# Shaping a minibinder for a Heliomicrobium DUF3343 protein

The target is a DUF3343 domain-containing protein from Heliomicrobium, and the sequence used may be just one domain of it.

Target sequence: MITFLSPQEAMAAEDRLKAETICCLVVPTPRELGEGCGLSIRIFPGDVERCRGVLGKGSIKARFYAWNGQTAHWREIFGEKPLHLLPGREKC

The binder is a helical miniprotein of 63 residues.

Starting binder: SLSPEEIERELAEGNKDYGKMMRNMRKAGISAEKIAKIYLDIKEYERLEKEDPEAAEEFFRNQ

Predicted complex (target, then binder):
Amino acid sequence: MITFLSPQEAMAAEDRLKAETICCLVVPTPRELGEGCGLSIRIFPGDVERCRGVLGKGSIKARFYAWNGQTAHWREIFGEKPLHLLPGREKC
Amino acid sequence: SLSPEEIERELAEGNKDYGKMMRNMRKAGISAEKIAKIYLDIKEYERLEKEDPEAAEEFFRNQ
Repeated sequence: MITFLSPQEAMAAEDRLKAETICCLVVPTPRELGEGCGLSIRIFPGDVERCRGVLGKGSIKARFYAWNGQTAHWREIFGEKPLHLLPGREKC
Repeated sequence: SLSPEEIERELAEGNKDYGKMMRNMRKAGISAEKIAKIYLDIKEYERLEKEDPEAAEEFFRNQ
């Protein structure tokens, strides 16, 4: 799941991902992640790194989340802490 | 595609999350045609997910 601060960034992100032939679907932002413009993009977990690279090249500000089926919560990935400092790693 | 009137009706009757999303898209200057496409794709995915999860995944793979 990718979230954005503005609809313009969400639309720009969708355009870039589609241009790279990355499967994506614009969705309402999950209530748990309720910050921002209300638009998010759903992607396959295997495409997370590729999407990060594509959006980074476009200077698109976005946050990435992985679904944790055991806790039933979204967890931010690539967030404010380096992964090696986290107590454990969550999977996408 | 949905007409502007149909979109307004859905906003009045729809989930609050959809209402916020669609109002924000209009305020940002996103075209009514683009907004309608986004809304219809979301509704189709949600319908498929409830009725036939395998079809929902195929729908998503084609996006």

The target's site centers on a largely hydrophobic strand, Leu25 through Pro28, and neighboring Leu39 and Arg42. Around these lie helices bearing Pro7, Met11 and Lys18, and loops bearing Cys37 and Phe44.

None of these binders has been made or assayed, so every structure and binding effect is a computed prediction. Each round makes one or more swaps in the best binder so far, called the parent, and compares the two.

## Round 1: Gln63Arg

What happens when the binder's last residue becomes a positively charged arginine?

Result: The variant is predicted to bind more weakly. Gln63 has a backbone hydrogen bond with target Lys18. Arginine loses it and puts a like charge near that lysine, which may contribute to the setback. The starting design remains the parent.

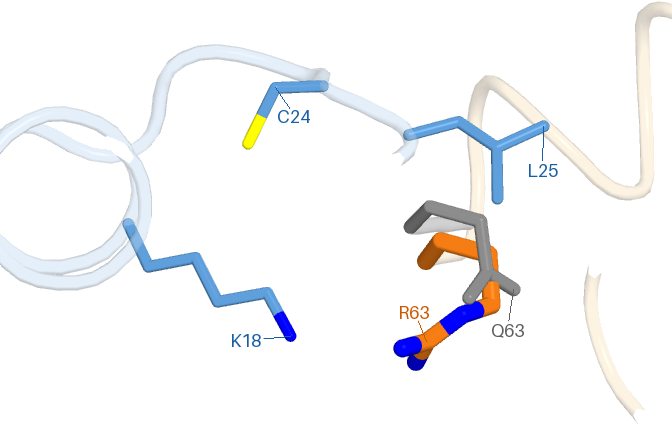
Gln63Arg near target Lys18, Cys24 and Leu25, with the old side chain gray, the new one orange and target residues blue. These views use one predicted model apiece and draw its polar contacts as dashes; the description keeps to bonds found in a majority of the models.

## Round 2: Lys34His

How does the binder's helix 3 respond to histidine in place of lysine?

Result: Predicted affinity is about the same. Lys34 forms a salt bridge with target Glu14, whereas the shorter, mostly neutral histidine only grazes Glu14 and Met11. The bridge may be worth little, or a new contact between binder Ala28 and target Gln8 may compensate. The parent stays.

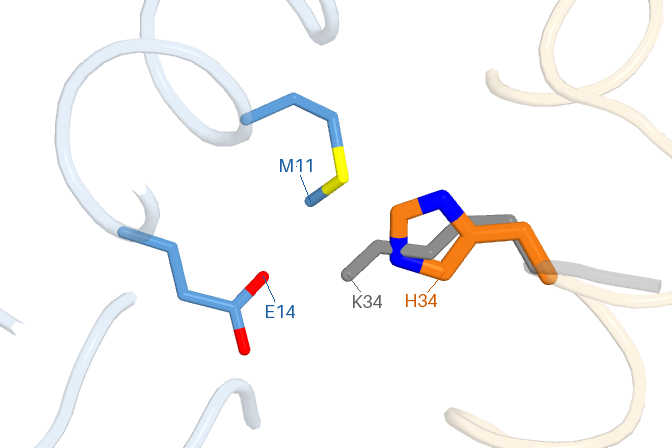
Lys34His with target Met11 and Glu14.

## Round 3: Ile42Ala

What comes of trimming an isoleucine in helix 3 to alanine?

Result: This design comes out ahead in the prediction. Ile42 rests against target Val26, Val27 and Pro28, while alanine keeps only Val27.

Other contacts rearrange. Binder Lys20 and Met21 reach target Cys37, and binder Ile38 trades target Met11 for Val27. Binder Tyr18 and Met21 leave target Pro28 and Leu39, respectively. A smaller side chain may let the helices settle more comfortably against the strand. Ile42Ala joins the parent.

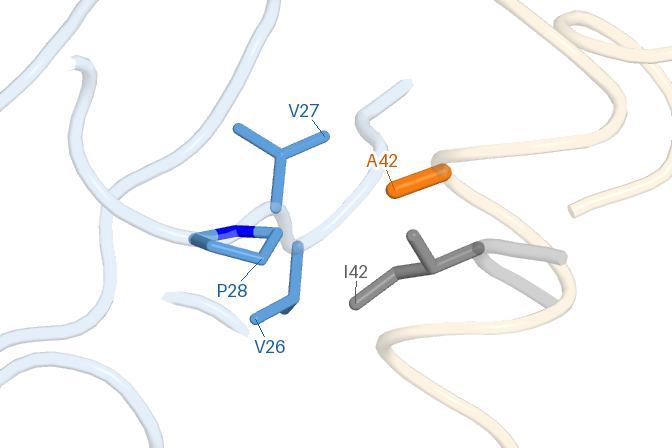
Ile42Ala facing target Val26, Val27 and Pro28.

## Round 4: Ala42Gly

And if the same position becomes glycine?

Result: Predicted affinity is far lower. Alanine's methyl group sits on target Val27, which glycine scarcely reaches, and binder Lys20 and Met21 lose target Cys37. Glycine also tends to destabilize helices. The position seems to need a side chain, though a small one, and Ala42 stays.

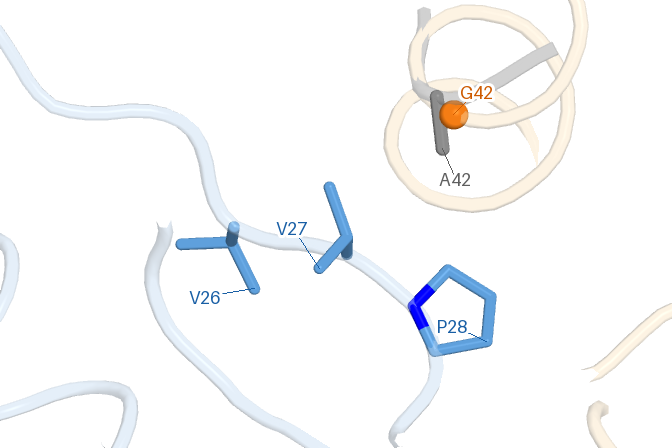
Ala42Gly facing target Val26, Val27 and Pro28.

## Round 5: Gln63Asp

How does a negatively charged side chain fare at the binder's tail?

Result: It falls behind the parent in the prediction. In this parent, Gln63 lies against target Leu25. Aspartate exchanges that contact for a backbone hydrogen bond with target Lys18, and much of round 3's rearrangement reverses. Since both charges have now lost to glutamine, charge pairing with Lys18 cannot be the whole story. Gln63 is kept.

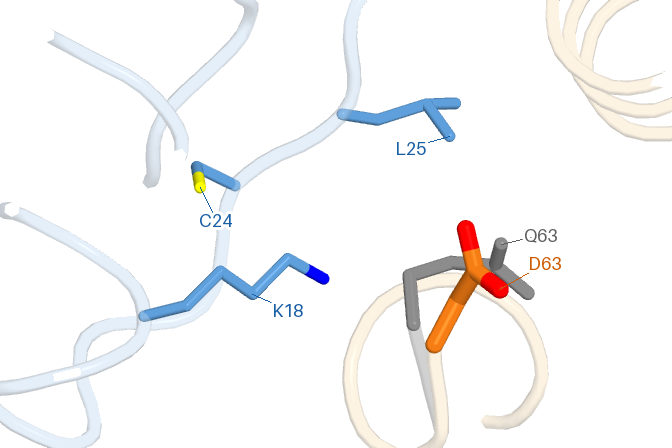
Gln63Asp near target Lys18, Cys24 and Leu25.

## Round 6: Lys20Leu

Does it matter if a lysine in helix 2 turns hydrophobic?

Result: The prediction shows little change in binding. Lys20 leans on target Cys37, while leucine finds no lasting partner, and binder Met21 also leaves Cys37. Packing on this cysteine appears dispensable, so its loss probably does not explain rounds 4 and 5. The swap is not adopted.

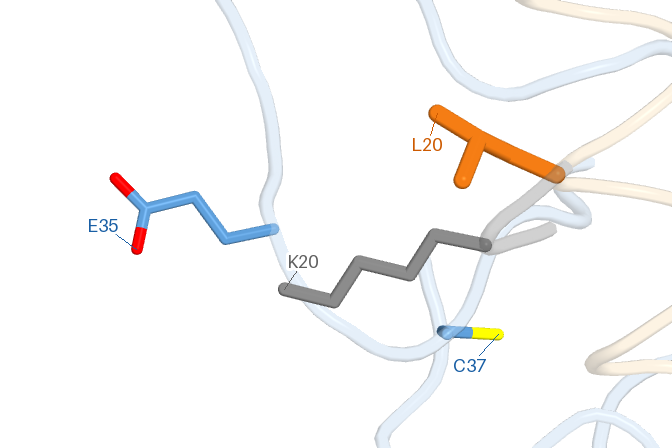
Lys20Leu with target Glu35 and Cys37.

## Round 7: Tyr45Met + Glu57Arg + Phe60Tyr

What do these swaps across helices 3 and 4 do together?

Result: The combination is predicted to bind more weakly. Binder Tyr45 covers target Leu25 and Arg42, but methionine holds only Leu25. Binder Glu57 packs against target Phe44, which arginine merely brushes. Binder Tyr60 gives up phenylalanine's contact with target Leu25 while adding hydrogen bonds to the backbone of target Arg42 and Ile43. This round cannot separate their effects, and all are set aside.

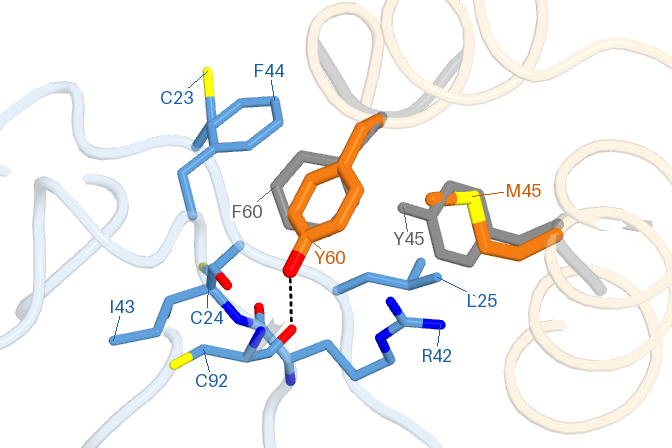
Phe60Tyr and Tyr45Met around target Cys24, Leu25, Arg42, Ile43 and Phe44.

## Round 8: Ala28Ser

What does adding a hydroxyl group in helix 2 change?

Result: Variant and parent are roughly level in the prediction. Serine sits against target Pro7 and Gln8 just as alanine does, without gaining a hydrogen bond. Either small side chain seems to fit, and the parent keeps alanine.

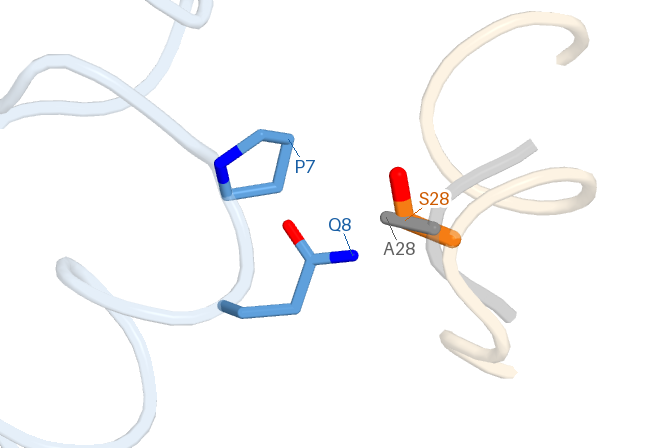
Ala28Ser against target Pro7 and Gln8.

## Round 9: Glu49Phe

How does an aromatic ring compare with a glutamate in helix 3?

Result: Predicted affinity is lower. Glu49 makes a salt bridge with target Arg42. A ring can in principle stack on arginine, but this one finds no stable contact, so the binder apparently surrenders a useful charge pair for nothing. Glu49 remains.

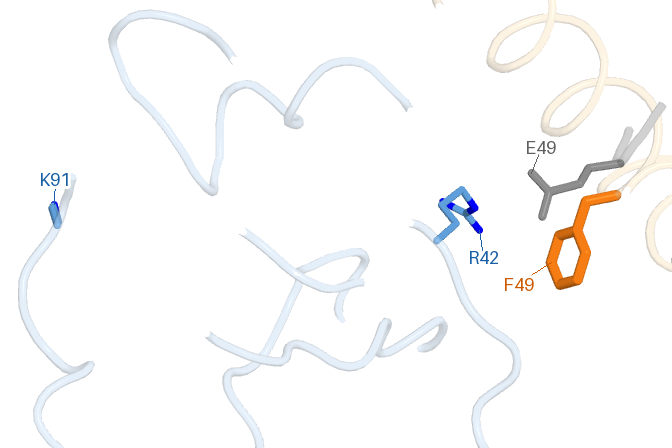
Glu49Phe with target Arg42 and Lys91.

## Round 10: Met21Leu

What follows when a flexible methionine in helix 2 becomes a branched leucine?

Result: Binding is predicted to be essentially unchanged. Met21 touches target Pro28 and Cys37, and leucine shifts to target Gly38. This spot appears to accept more than one hydrophobic shape. The parent retains methionine.

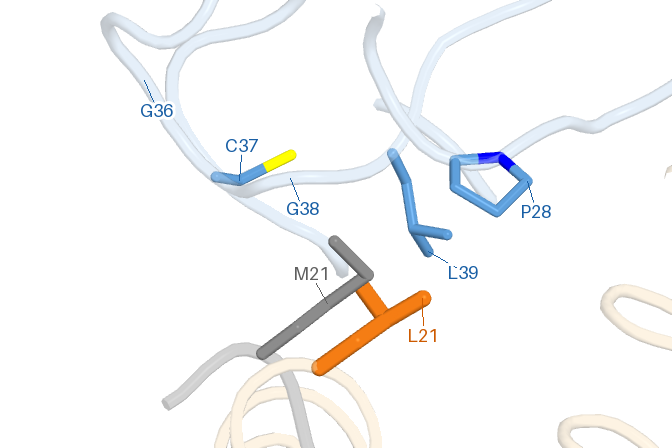
Met21Leu beside target Pro28 and the stretch from Gly36 to Leu39.

## Round 11: Tyr39Phe + Phe59Asn + Arg61Pro

What is the joint effect of one swap in helix 3 and two in helix 4?

Result: The variant comes out far behind in the prediction. In the parent, Tyr39 and Phe59 lightly touch target Pro28 and Leu25, respectively, and Arg61 rests on target Phe44. The variant cannot be placed reliably on the target, so its contacts are unknown. Proline could disrupt helix 4, and asparagine removes a hydrophobic ring, but no single swap can be blamed. None is kept.

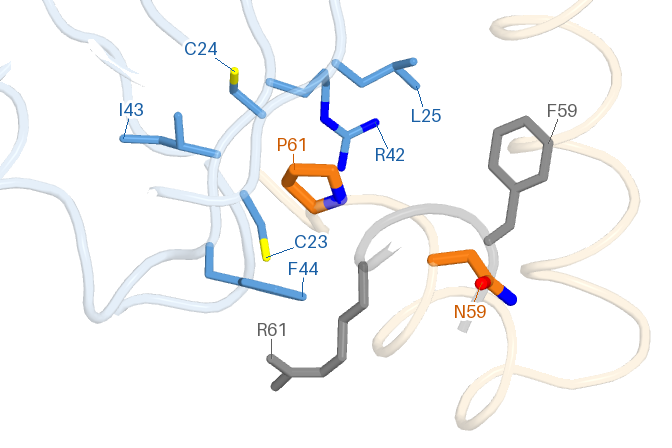
Arg61Pro and Phe59Asn, overlaid on the parent's pose, near target Cys24, Leu25, Arg42 and Phe44.

## Round 12: Ile30Leu

In the loop after helix 2, does moving a side chain's branch point matter?

Result: Predicted affinity holds about steady. Both residues pack against target Met11, as suits their similar size and hydrophobicity. Binder Lys20 slips off target Cys37, again at no evident cost. The parent is unchanged.

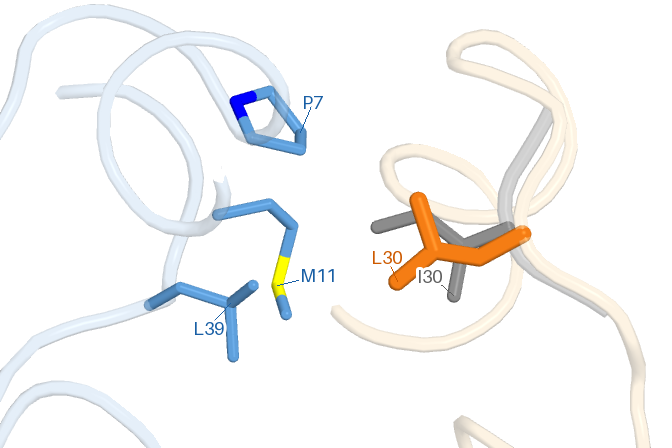
Ile30Leu with target Pro7, Met11 and Leu39.

## Round 13: Phe60Tyr

What does this helix 4 swap from round 7 do alone?

Result: Tyrosine is predicted to bind more weakly than phenylalanine. Both rings contact target Cys23, Cys24, Leu25, Arg42, Ile43 and Phe44, and tyrosine adds hydrogen bonds to the backbone of the last three. Contacts along the binder's helix 2 shift as well.

Extra hydrogen bonds need not pay: a buried hydroxyl must shed its water and find room. This swap may therefore account for some of round 7's loss. Phe60 stays for this round.

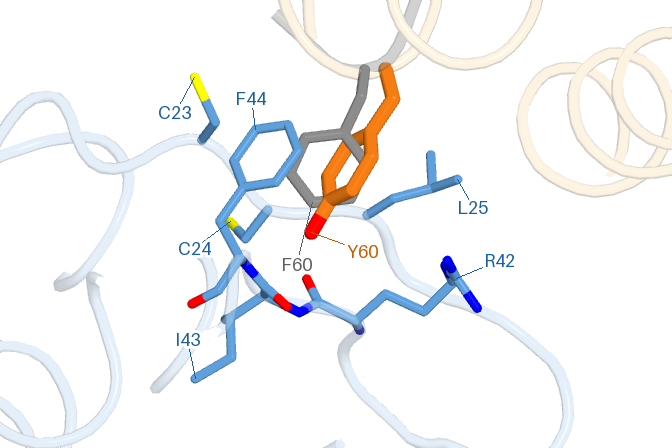
Phe60Tyr among target Cys23, Cys24, Leu25, Arg42, Ile43 and Phe44.

## Round 14: Ile30Met

How does the binder's loop take a longer, unbranched side chain?

Result: Neither design leads in the prediction. Isoleucine contacts target Met11, whereas methionine reaches target Leu39 instead. With round 12, this suggests that several hydrophobic residues serve equally well here. Ile30 is retained.

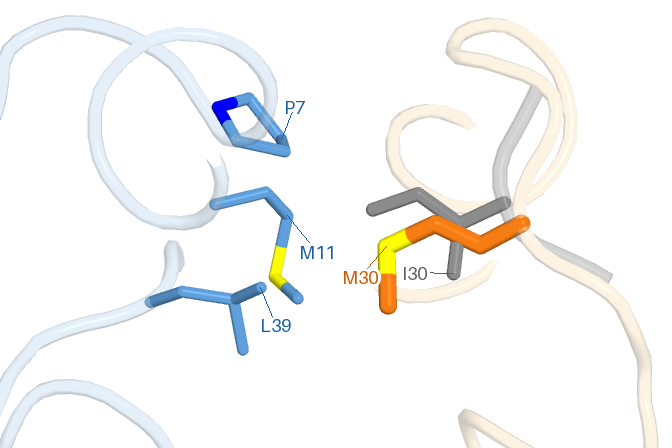
Ile30Met with target Pro7, Met11 and Leu39.

## Round 15: Phe60Leu

What happens when leucine replaces the ring at position 60?

Result: The variant is predicted to bind more tightly. Leucine keeps target Cys24, Ile43 and Phe44 but releases Cys23, Leu25 and Arg42. Binder Lys20 and Met21 also leave target Cys37. Predicted affinity rises from tyrosine to phenylalanine to leucine, suggesting that this patch prefers a compact nonpolar group even when it touches less. Phe60Leu is carried forward.

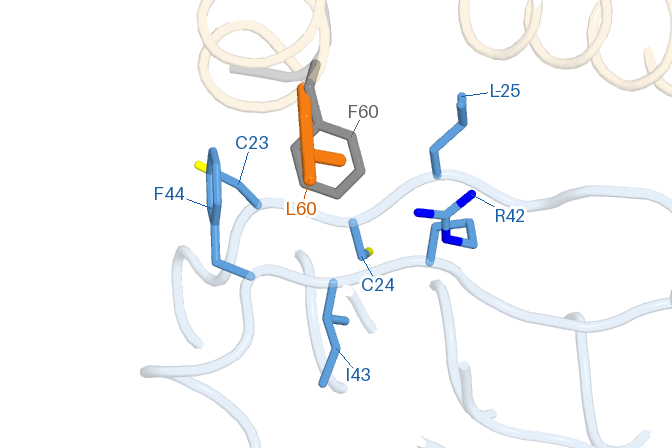
Phe60Leu among target Cys23, Cys24, Leu25, Arg42, Ile43 and Phe44.

## Round 16: Glu8Ala

What is the effect of removing a negative charge from helix 1?

Result: Predicted affinity is higher. Neither glutamate nor alanine has a persistent contact with the target, so direct contacts do not explain the gain. Binder Lys20 does acquire a hydrogen bond to the backbone of target Gly36, and alanine may steady helix 1, but any link is speculative. Glu8Ala enters the parent.

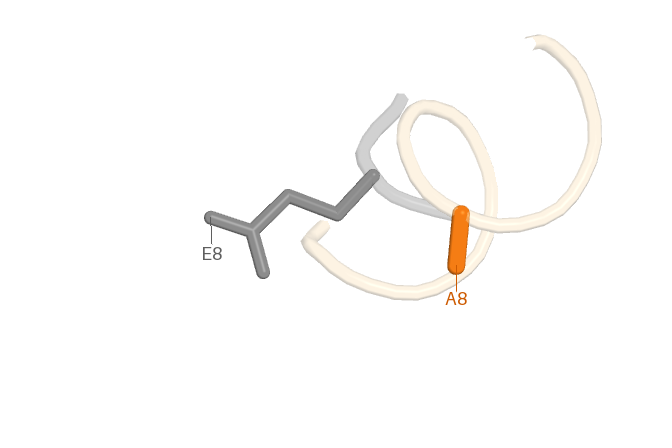
Glu8Ala, with the old binder overlaid on the new pose and no target residue near enough to draw.

## Round 17: Asp17Glu + Tyr39Leu + Asp41Lys

How do these swaps in helices 2 and 3 play out together?

Result: The trio comes out ahead in the prediction. Binder Asp17 has a salt bridge with target Arg31, while glutamate only skims that area. Position 39 has no regular target contact before or after. Binder Asp41 hardly reaches target Leu25, but lysine packs against it, plausibly using its long hydrocarbon stem.

Elsewhere, binder Met21 gains target Val26, and binder Lys34 loses its bridge to target Glu14. Better packing may outweigh the lost charge pairs, though no swap can be credited alone. All three are kept.

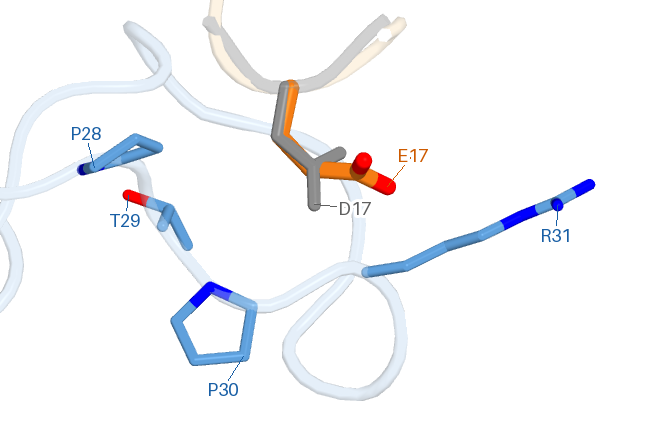
Asp17Glu near target Pro28, Thr29, Pro30 and Arg31.

## The final design

The best design carries Glu8Ala + Asp17Glu + Tyr39Leu + Asp41Lys + Ile42Ala + Phe60Leu. It is predicted to bind far more tightly than the starting binder, with a confidently modelled interface.

Final binder: SLSPEEIARELAEGNKEYGKMMRNMRKAGISAEKIAKILLKAKEYERLEKEDPEAAEEFLRNQ

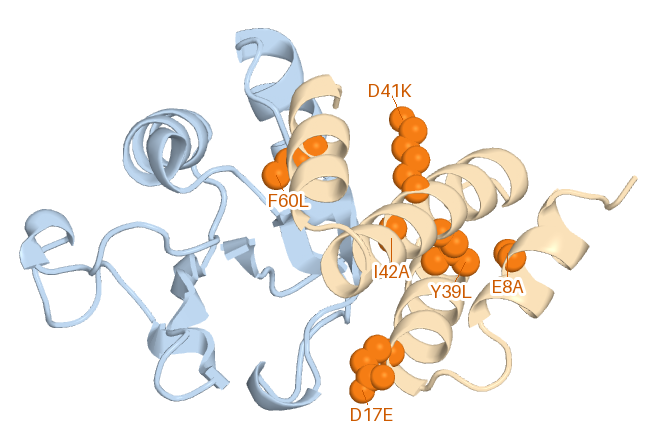
The final complex, with the target pale blue, the binder pale orange and side chains that differ from the start as orange spheres.

## What this target wants

The predictions favor a hydrophobic face with carefully sized side chains. The clearest preferences are alanine at binder position 42, against target Val27, and leucine at 60, against target Cys24, Ile43 and Phe44. Binder Tyr18, Met21, Met25, Ile30 and Ile38 extend this face over target Met11, Val26, Pro28 and Leu39, while binder Lys41, Tyr45 and Phe59 cover target Leu25. Positions 21 and 30 tolerate the other hydrophobic residues tried, and 28 accepts alanine or serine.

Among polar residues, the predictions favor Glu49, paired with target Arg42 and, in the final model, Lys91, along with neutral Gln63 beside target Lys18. The salt bridges to target Glu14 and Arg31 appear expendable. Away from the interface, alanine is preferred to glutamate at binder position 8.

They weigh against glycine or isoleucine at 42, aromatic rings at 60, phenylalanine at 49, and arginine or aspartate at 63. Proline in helix 4 also deserves caution, although it is only tried alongside other swaps. On this surface, the predictions favor a good fit over sheer contact.